# Fitting a minibinder to a plant B-box protein

A phenylalanine sits on a loop of this target, offering a binder an aromatic ring to pack against between an arginine and a histidine. The target is a B box-type domain-containing protein from flowering plants (Mesangiospermae), and the sequence may cover just one domain.

Target: MGIKKPSWLEALYVEKFFVPCSIHESAKKNEKNVCCLDCCISICPHCVTSHRFHRLLQIRRYVYHEVVRLEDLENLIDCSNIQAYTINNAKVVFIKKRPQNRQFKGGNYCTSCDRSLQEPYIHCSLGCKVRVLRLVELS

The starting minibinder, 85 residues long: PPPLSPSALAAANVRFMGDNAPILRRANPAEYERLLAEAEARRAGGGDGVEELSEATVALFQKALFDDDDDDEEEEEEEEEEEQQ

Computed backbone of the complex, before any changes:
Amino acid sequence: MGIKKPSWLEALYVEKFFVPCSIHESAKKNEKNVCCLDCCISICPHCVTSHRFHRLLQIRRYVYHEVVRLEDLENLIDCSNIQAYTINNAKVVFIKKRPQNRQFKGGNYCTSCDRSLQEPYIHCSLGCKVRVLRLVELS
Amino acid sequence: PPPLSPSALAAANVRFMGDNAPILRRANPAEYERLLAEAEARRAGGGDGVEELSEATVALFQKALFDDDDDDEEEEEEEEEEEQQ
Repeated sequence: MGIKKPSWLEALYVEKFFVPCSIHESAKKNEKNVCCLDCCISICPHCVTSHRFHRLLQIRRYVYHEVVRLEDLENLIDCSNIQAYTINNAKVVFIKKRPQNRQFKGGNYCTSCDRSLQEPYIHCSLGCKVRVLRLVELS
Repeated sequence: PPPLSPSALAAANVRFMGDNAPILRRANPAEYERLLAEAEARRAGGGDGVEELSEATVALFQKALFDDDDDDEEEEEEEEEEEQQ
């Protein structure tokens, strides 16, 4: 039996978040900031009533980049070796790699995208860890 | 789909509370504990009187989603992030 990654990991990467919900177009605060892990789609807070038996994951936004609170993600998957960042007094993990404008000499870097990391972390984001795990499985 | 029985609704409420505990507890820890205790008591009673999934629980979840992203949409600067210790 091989190790399988949850299908919602792919949804986190490919789904669009923080776009208006087509179902609740006129509602206030209708941007899709939730991933339904059982349906593998992005939904808005108003759609929660249609998914009340499902596992839901809140997506946050930090300066154009989507993040998930570490404490939420740790309940679902192994987050070891992913550098967490503190944003608004919460530890978060970035879903995707981010461009870095400044390179430091030496030091520790993400194995997938070369973003600078604090030791001993290996991945700058969930997507980078998933990409590495996917490559190992294929070998 | 057919409506869930009262016992199935009671069980579904408890399961929703557990599956989504980090978000619900973060929104209001005291209310989360009260709603969880109520949901567990209703499940233990076989779901008697439970006709719908708890609207109070769904409302607590939605409150967390509306309140948590108070529009921190500022441009990223490398020095703004606090590093882990």

Every structure and outcome here was computed, and none was measured. Each design was made from, and compared with, the best one so far, called the reference.

## 1. Position 65

L to R at position 65, in the binder's third helix, was predicted to weaken binding sharply. The leucine had nestled against the target's V34, P45 and Q58, while the arginine variant could not be placed reliably. This largely nonpolar patch probably accommodates a charge poorly.

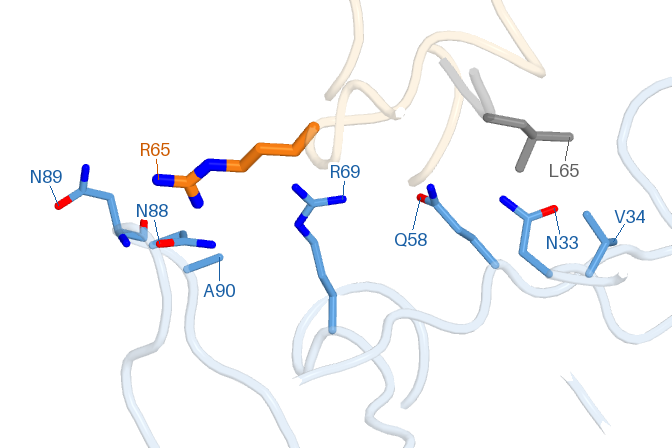
L to R at position 65, overlaid on the earlier pose near target N33, V34 and Q58, with the old side chain gray, the new one orange and target residues blue. Only one of the repeated predictions is pictured each time, with dashes for its possible hydrogen bonds; a bond that most other predictions lack is treated as absent in the text.

## 2. Position 81

With E to L at position 81, in the fourth helix, computed binding held steady. A salt bridge to target R98 disappeared and the leucine found no lasting partner, suggesting that the bridge contributed little. The starting design remained the reference.

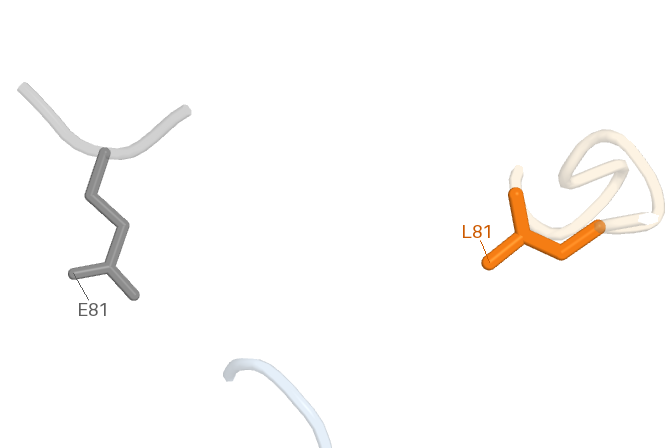
E to L at position 81, with the old binder overlaid on the new pose.

## 3. Positions 62 and 65

Predicted affinity was lower for Q to L at position 62 combined with L to D at position 65. No dependable pose emerged. Leucine cannot make the side-chain hydrogen bond that glutamine gave the backbone of target P45, and aspartate again brought charge to a nonpolar patch. Either could have been responsible.

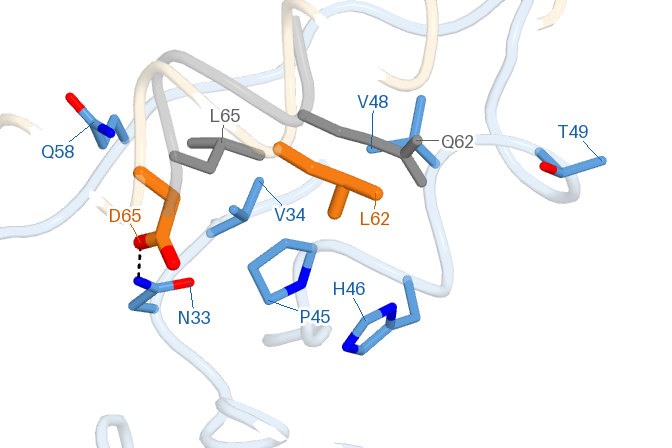
Q to L at position 62 and L to D at position 65, near target V34, P45 and Q58.

## 4. Position 78

E to Y at position 78, in a binder loop, left predicted affinity about the same. The tyrosine reached target I87, where the glutamate had lacked a stable contact. However, the binder shifted and its V58 left target R52, perhaps offsetting the gain. The mutation was not kept.

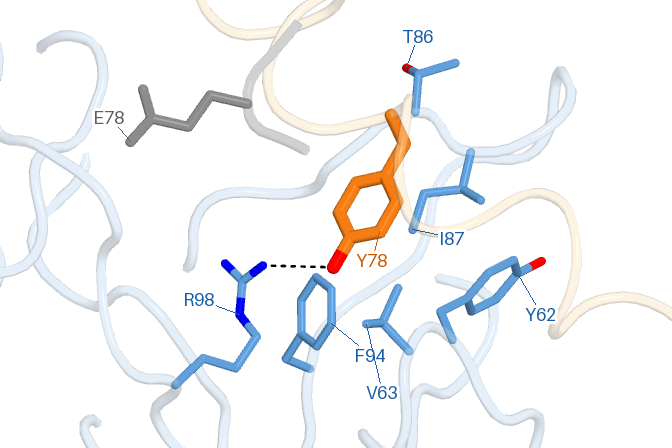
E to Y at position 78 near target Y62, I87 and F94, with the old binder overlaid on the new pose.

## 5. Positions 20 and 60

Computed binding went down with N to F at position 20 and L to F at position 60. The asparagine, in the first helix, had hydrogen-bonded to the backbone of target H54 and L56, which a phenyl ring cannot do. The leucine had no regular partner on the target. That makes position 20 the likelier cause, although the mutations came together and the new pose was uncertain.

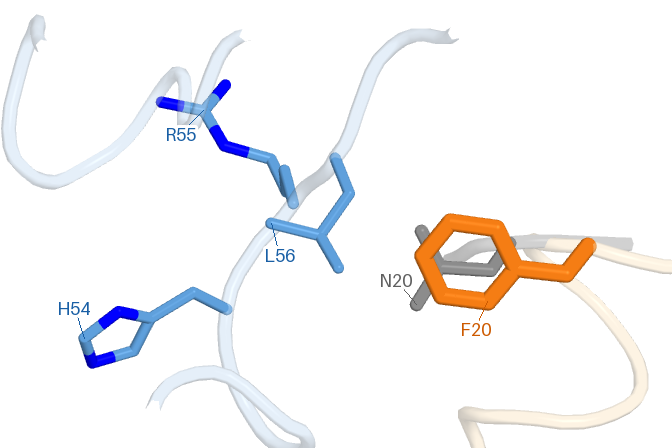
N to F at position 20, beside target H54, R55 and L56.

## 6. Position 22

P to S at position 22, in the first helix, was predicted to strengthen binding greatly. Proline had only grazed target D72 and N75, whereas serine rested against target E71 and hydrogen-bonded to D72. A small hydroxyl donor plausibly suits this acidic spot, and removing proline may also have relaxed the helix.

The binder resettled, bringing its V58 onto target V48 and lifting its L53 off target R52 and F53. This design became the reference.

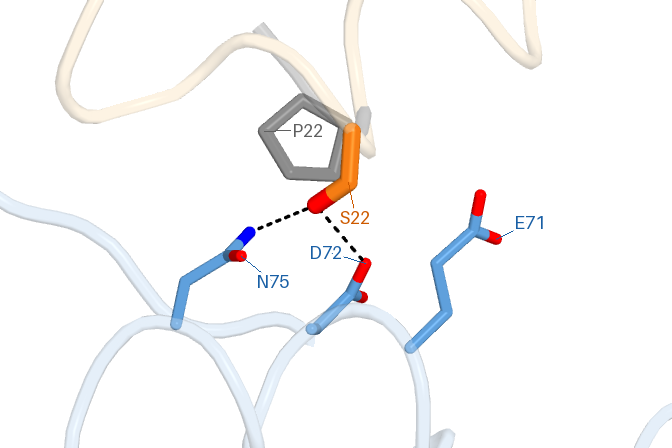
P to S at position 22, beside target E71, D72 and N75.

## 7. Positions 20 and 82

N to I at position 20, together with E to F at position 82, sent computed binding far down. In the reference, the asparagine only brushed target H54 and L56, as the glutamate did target Y85. Such faint contacts do not explain the drop, and the variant gave no trustworthy pose to inspect.

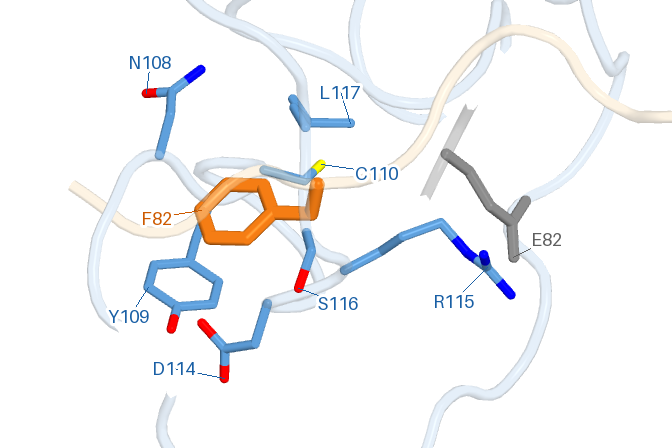
E to F at position 82, overlaid on the earlier pose near target Y109, D114 and R115.

## 8. Positions 22 and 69

Pairing S to P at position 22 with D to E at position 69 lowered predicted affinity. Restoring proline removed the hydrogen bond to target D72 and the packing against E71, while either acid at binder position 69 only skimmed the target. Given design 6, the loss of serine was the probable cause.

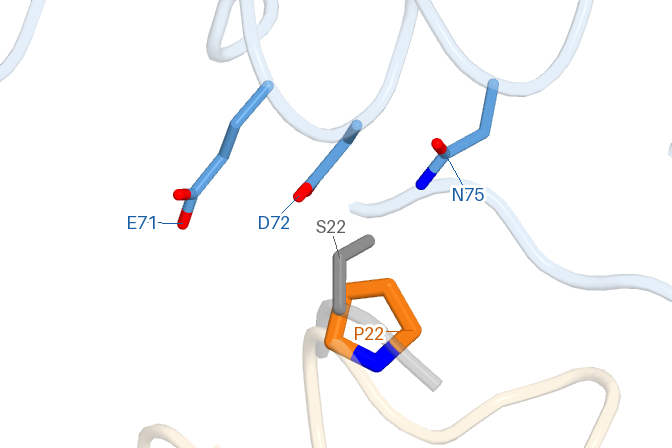
S to P at position 22, beside target E71, D72 and N75.

## 9. Position 68

D to Y at position 68, in the third helix, made no clear difference to computed binding. The aspartate had a hydrogen bond to target Q58 and a salt bridge with R69. In a shifted pose, tyrosine leaned on target K29 instead. The trade appeared even, and the reference stood.

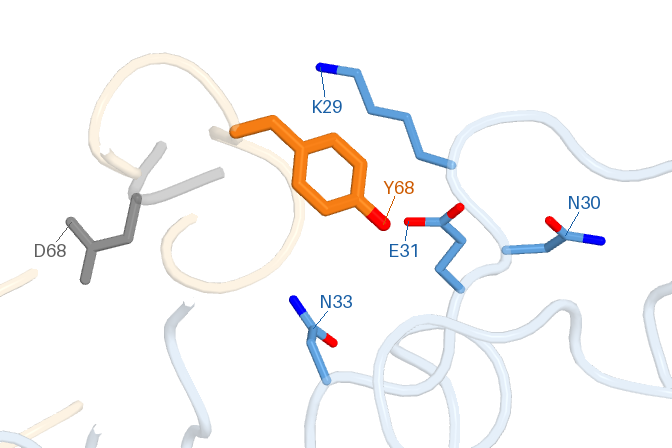
D to Y at position 68 near target K29 and N33, with the old binder overlaid on the new pose.

## 10. Position 66

Predicted affinity hardly moved after F to I at position 66, also in the third helix. Phenylalanine had lain against target K29, P45 and H46, with a backbone hydrogen bond to K29. Isoleucine retained only the packing with K29 and P45, so the ring seemed dispensable. The reference was unchanged.

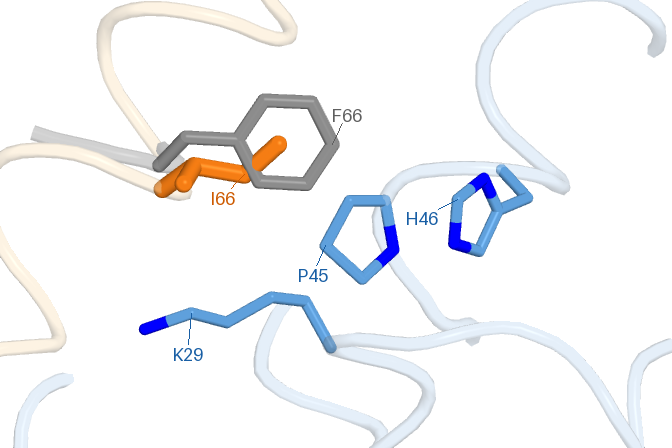
F to I at position 66, beside target K29, P45 and H46.

## 11. Positions 12 and 54

With A to L at position 12 and S to V at position 54, computed binding went up. Leucine, in the first helix, met target F53 as alanine had. Valine, in the third, settled against target R52 and F53, which serine had scarcely reached. More nonpolar surface around the aromatic ring is a reasonable explanation, though neither mutation was tested alone. Both were carried into the new reference.

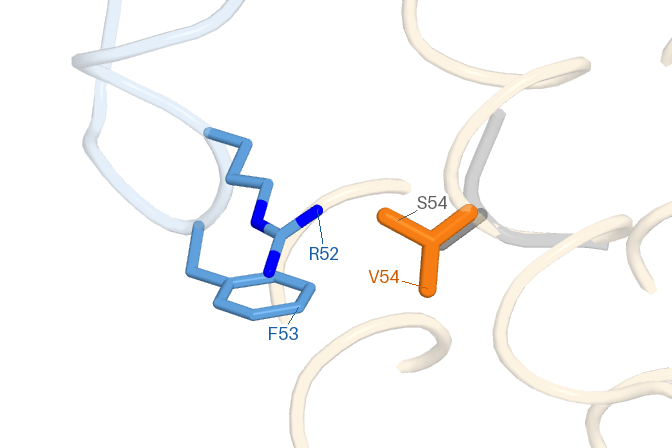
S to V at position 54, beside target R52 and F53.

## 12. Position 66

F to D at position 66 kept computed binding level. The ring's contacts with target K29, P45 and H46 gave way to a salt bridge with K29. Lysine offers both a hydrocarbon stem and a charged tip, which may let it partner such different residues. The mutation was not adopted.

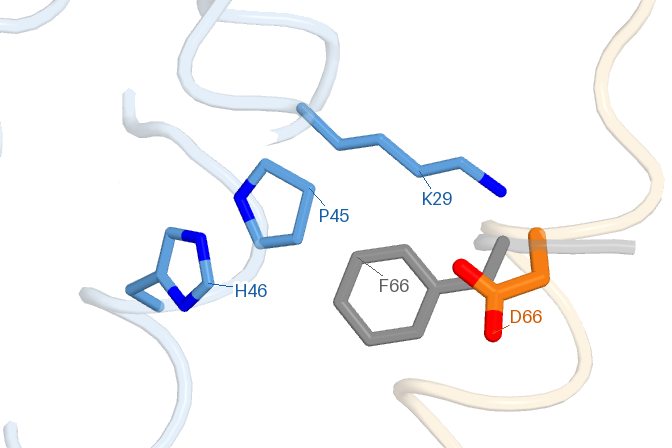
F to D at position 66, beside target K29, P45 and H46.

## 13. Position 26

Predicted affinity was much lower with R to Y at position 26, in the first helix. Arginine had formed salt bridges with target E71 and D72, despite lying against the similarly charged R69. Tyrosine managed only a glancing contact with that target arginine, and the binder moved. The acidic patch appears to need a positive partner.

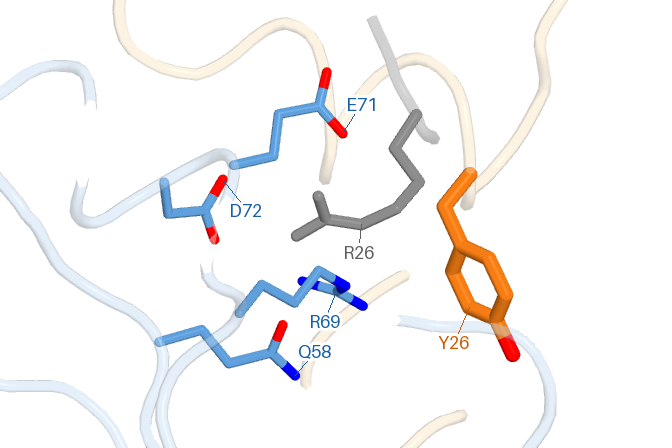
R to Y at position 26, near target Q58, R69, E71 and D72.

## 14. Positions 13 and 66

N to L at position 13 plus F to A at position 66 had little effect on predicted affinity. Leucine touched target F53 more lightly than asparagine had, and alanine lost the ring's contacts with target K29, P45 and H46. New packing, including binder F16 and V58 against target R52, may have compensated. Neither mutation was retained.

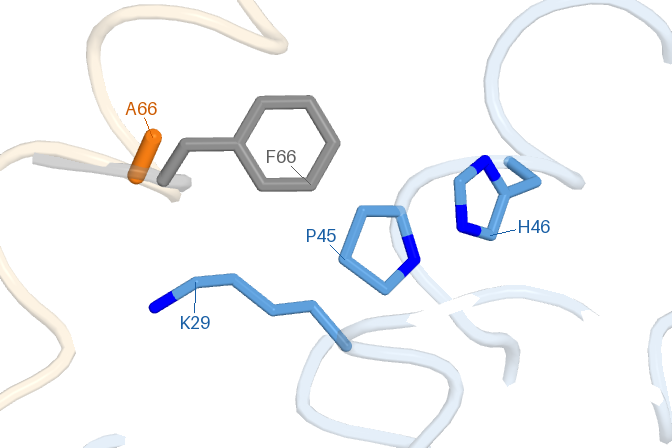
F to A at position 66, near target K29, P45 and H46.

## 15. Positions 13 and 71

Computed binding stayed much the same when N to L at position 13 came with D to E at position 71. Contact with target F53 again loosened, and neither acid at binder position 71 engaged the target consistently. The asparagine's packing seemed to matter little, and the reference stayed in place.

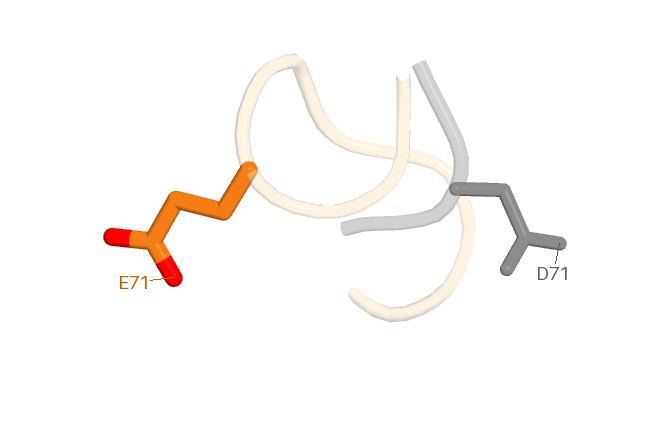
D to E at position 71, with the old binder overlaid on the new pose.

## 16. Position 71

On its own, D to E at position 71 was predicted to leave binding essentially unchanged. The longer side chain reached from the third helix to form a salt bridge with target R60, which aspartate had not done. Charge pairs exposed to water often add little, which may be the case here. It was not carried forward.

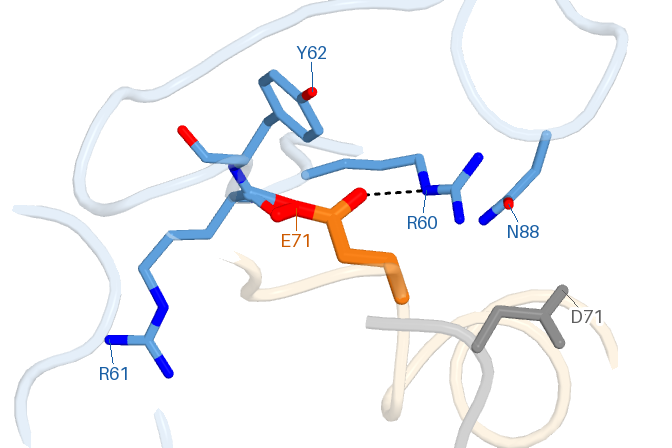
D to E at position 71, near target R60, R61 and Y62.

## 17. Positions 62 and 71

Q to W at position 62 and D to Y at position 71 were together predicted to weaken binding. Tryptophan lay against target P45 and H46, and tyrosine engaged target R61 and Y62. However, glutamine's hydrogen bond to the P45 backbone and its packing with target V48 were gone, and the pose changed. The added bulk may have disturbed the fit, though neither mutation can be singled out.

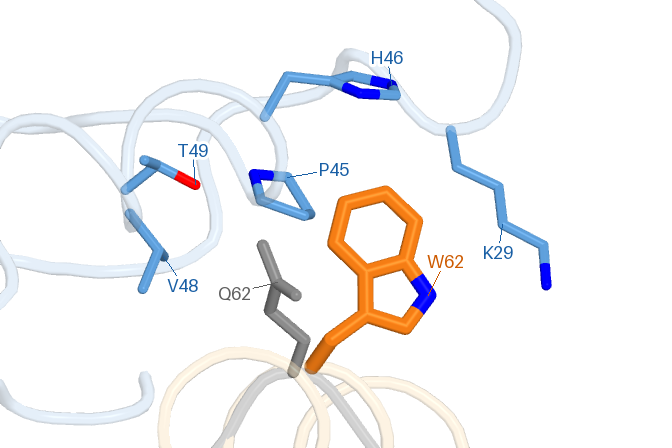
Q to W at position 62, near target P45, H46 and V48.

## 18. Position 20

After N to Q at position 20, computed binding fell steeply. Asparagine had hydrogen-bonded to the backbone of target H54 and L56. Glutamine, one methylene longer, kept the bond to L56 but lost H54 and leaned on R55. The binder shifted, pulling its L9, L12 and F16 away from target F53. The shorter amide probably holds the first helix at a distance that allows this packing.

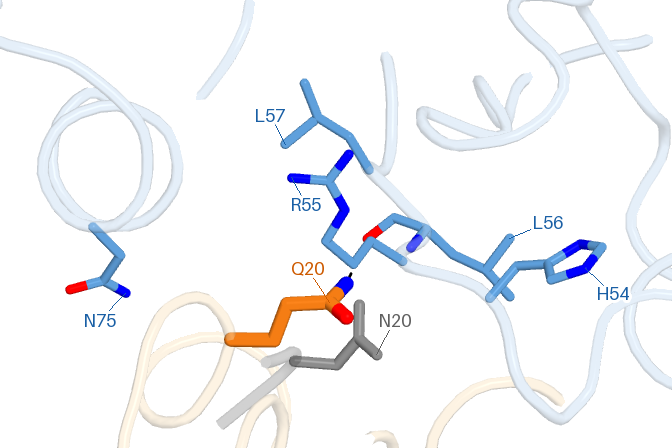
N to Q at position 20, beside target H54, R55 and L56.

## What the target wants from a binder

Design 11 was the best overall, with far higher predicted affinity than the start and a confidently modelled interface. It carried P to S at position 22, A to L at position 12 and S to V at position 54.

Final sequence: PPPLSPSALAALNVRFMGDNASILRRANPAEYERLLAEAEARRAGGGDGVEELVEATVALFQKALFDDDDDDEEEEEEEEEEEQQ

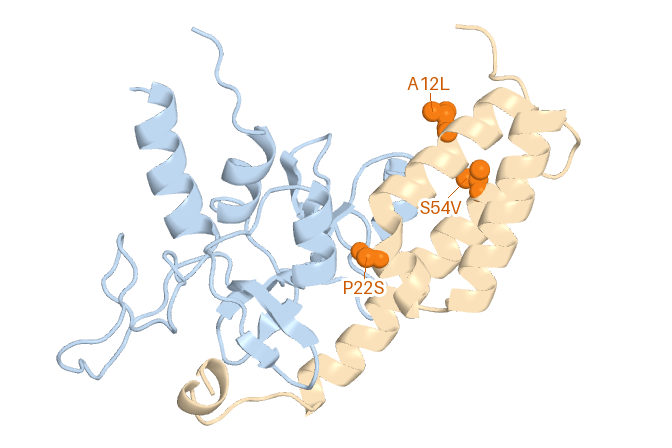
The final complex, with the target pale blue, the binder pale orange and side chains that differ from the start as orange spheres.

The predictions favor a mostly nonpolar cradle for target F53, supplied here by binder L9, L12, F16 and V54. Further along the first helix, they favor specific polar residues: asparagine at 20 for the backbone of target H54 and L56, and serine at 22 and arginine at 26 for target E71 and D72.

On the third helix, hydrophobic V58, F61 and L65 covered the target surface around V34, P45, V48 and L56. Glutamine at 62 looks worth keeping for its bond to the target backbone, although it was never changed alone. Binder positions 13, 66, 68, 78 and 81 tolerated the substitutions tried, as 71 did glutamate.

The predictions argue against a charge at binder position 65, proline at 22, trading the arginine at 26 for tyrosine, and even a slightly longer amide at 20.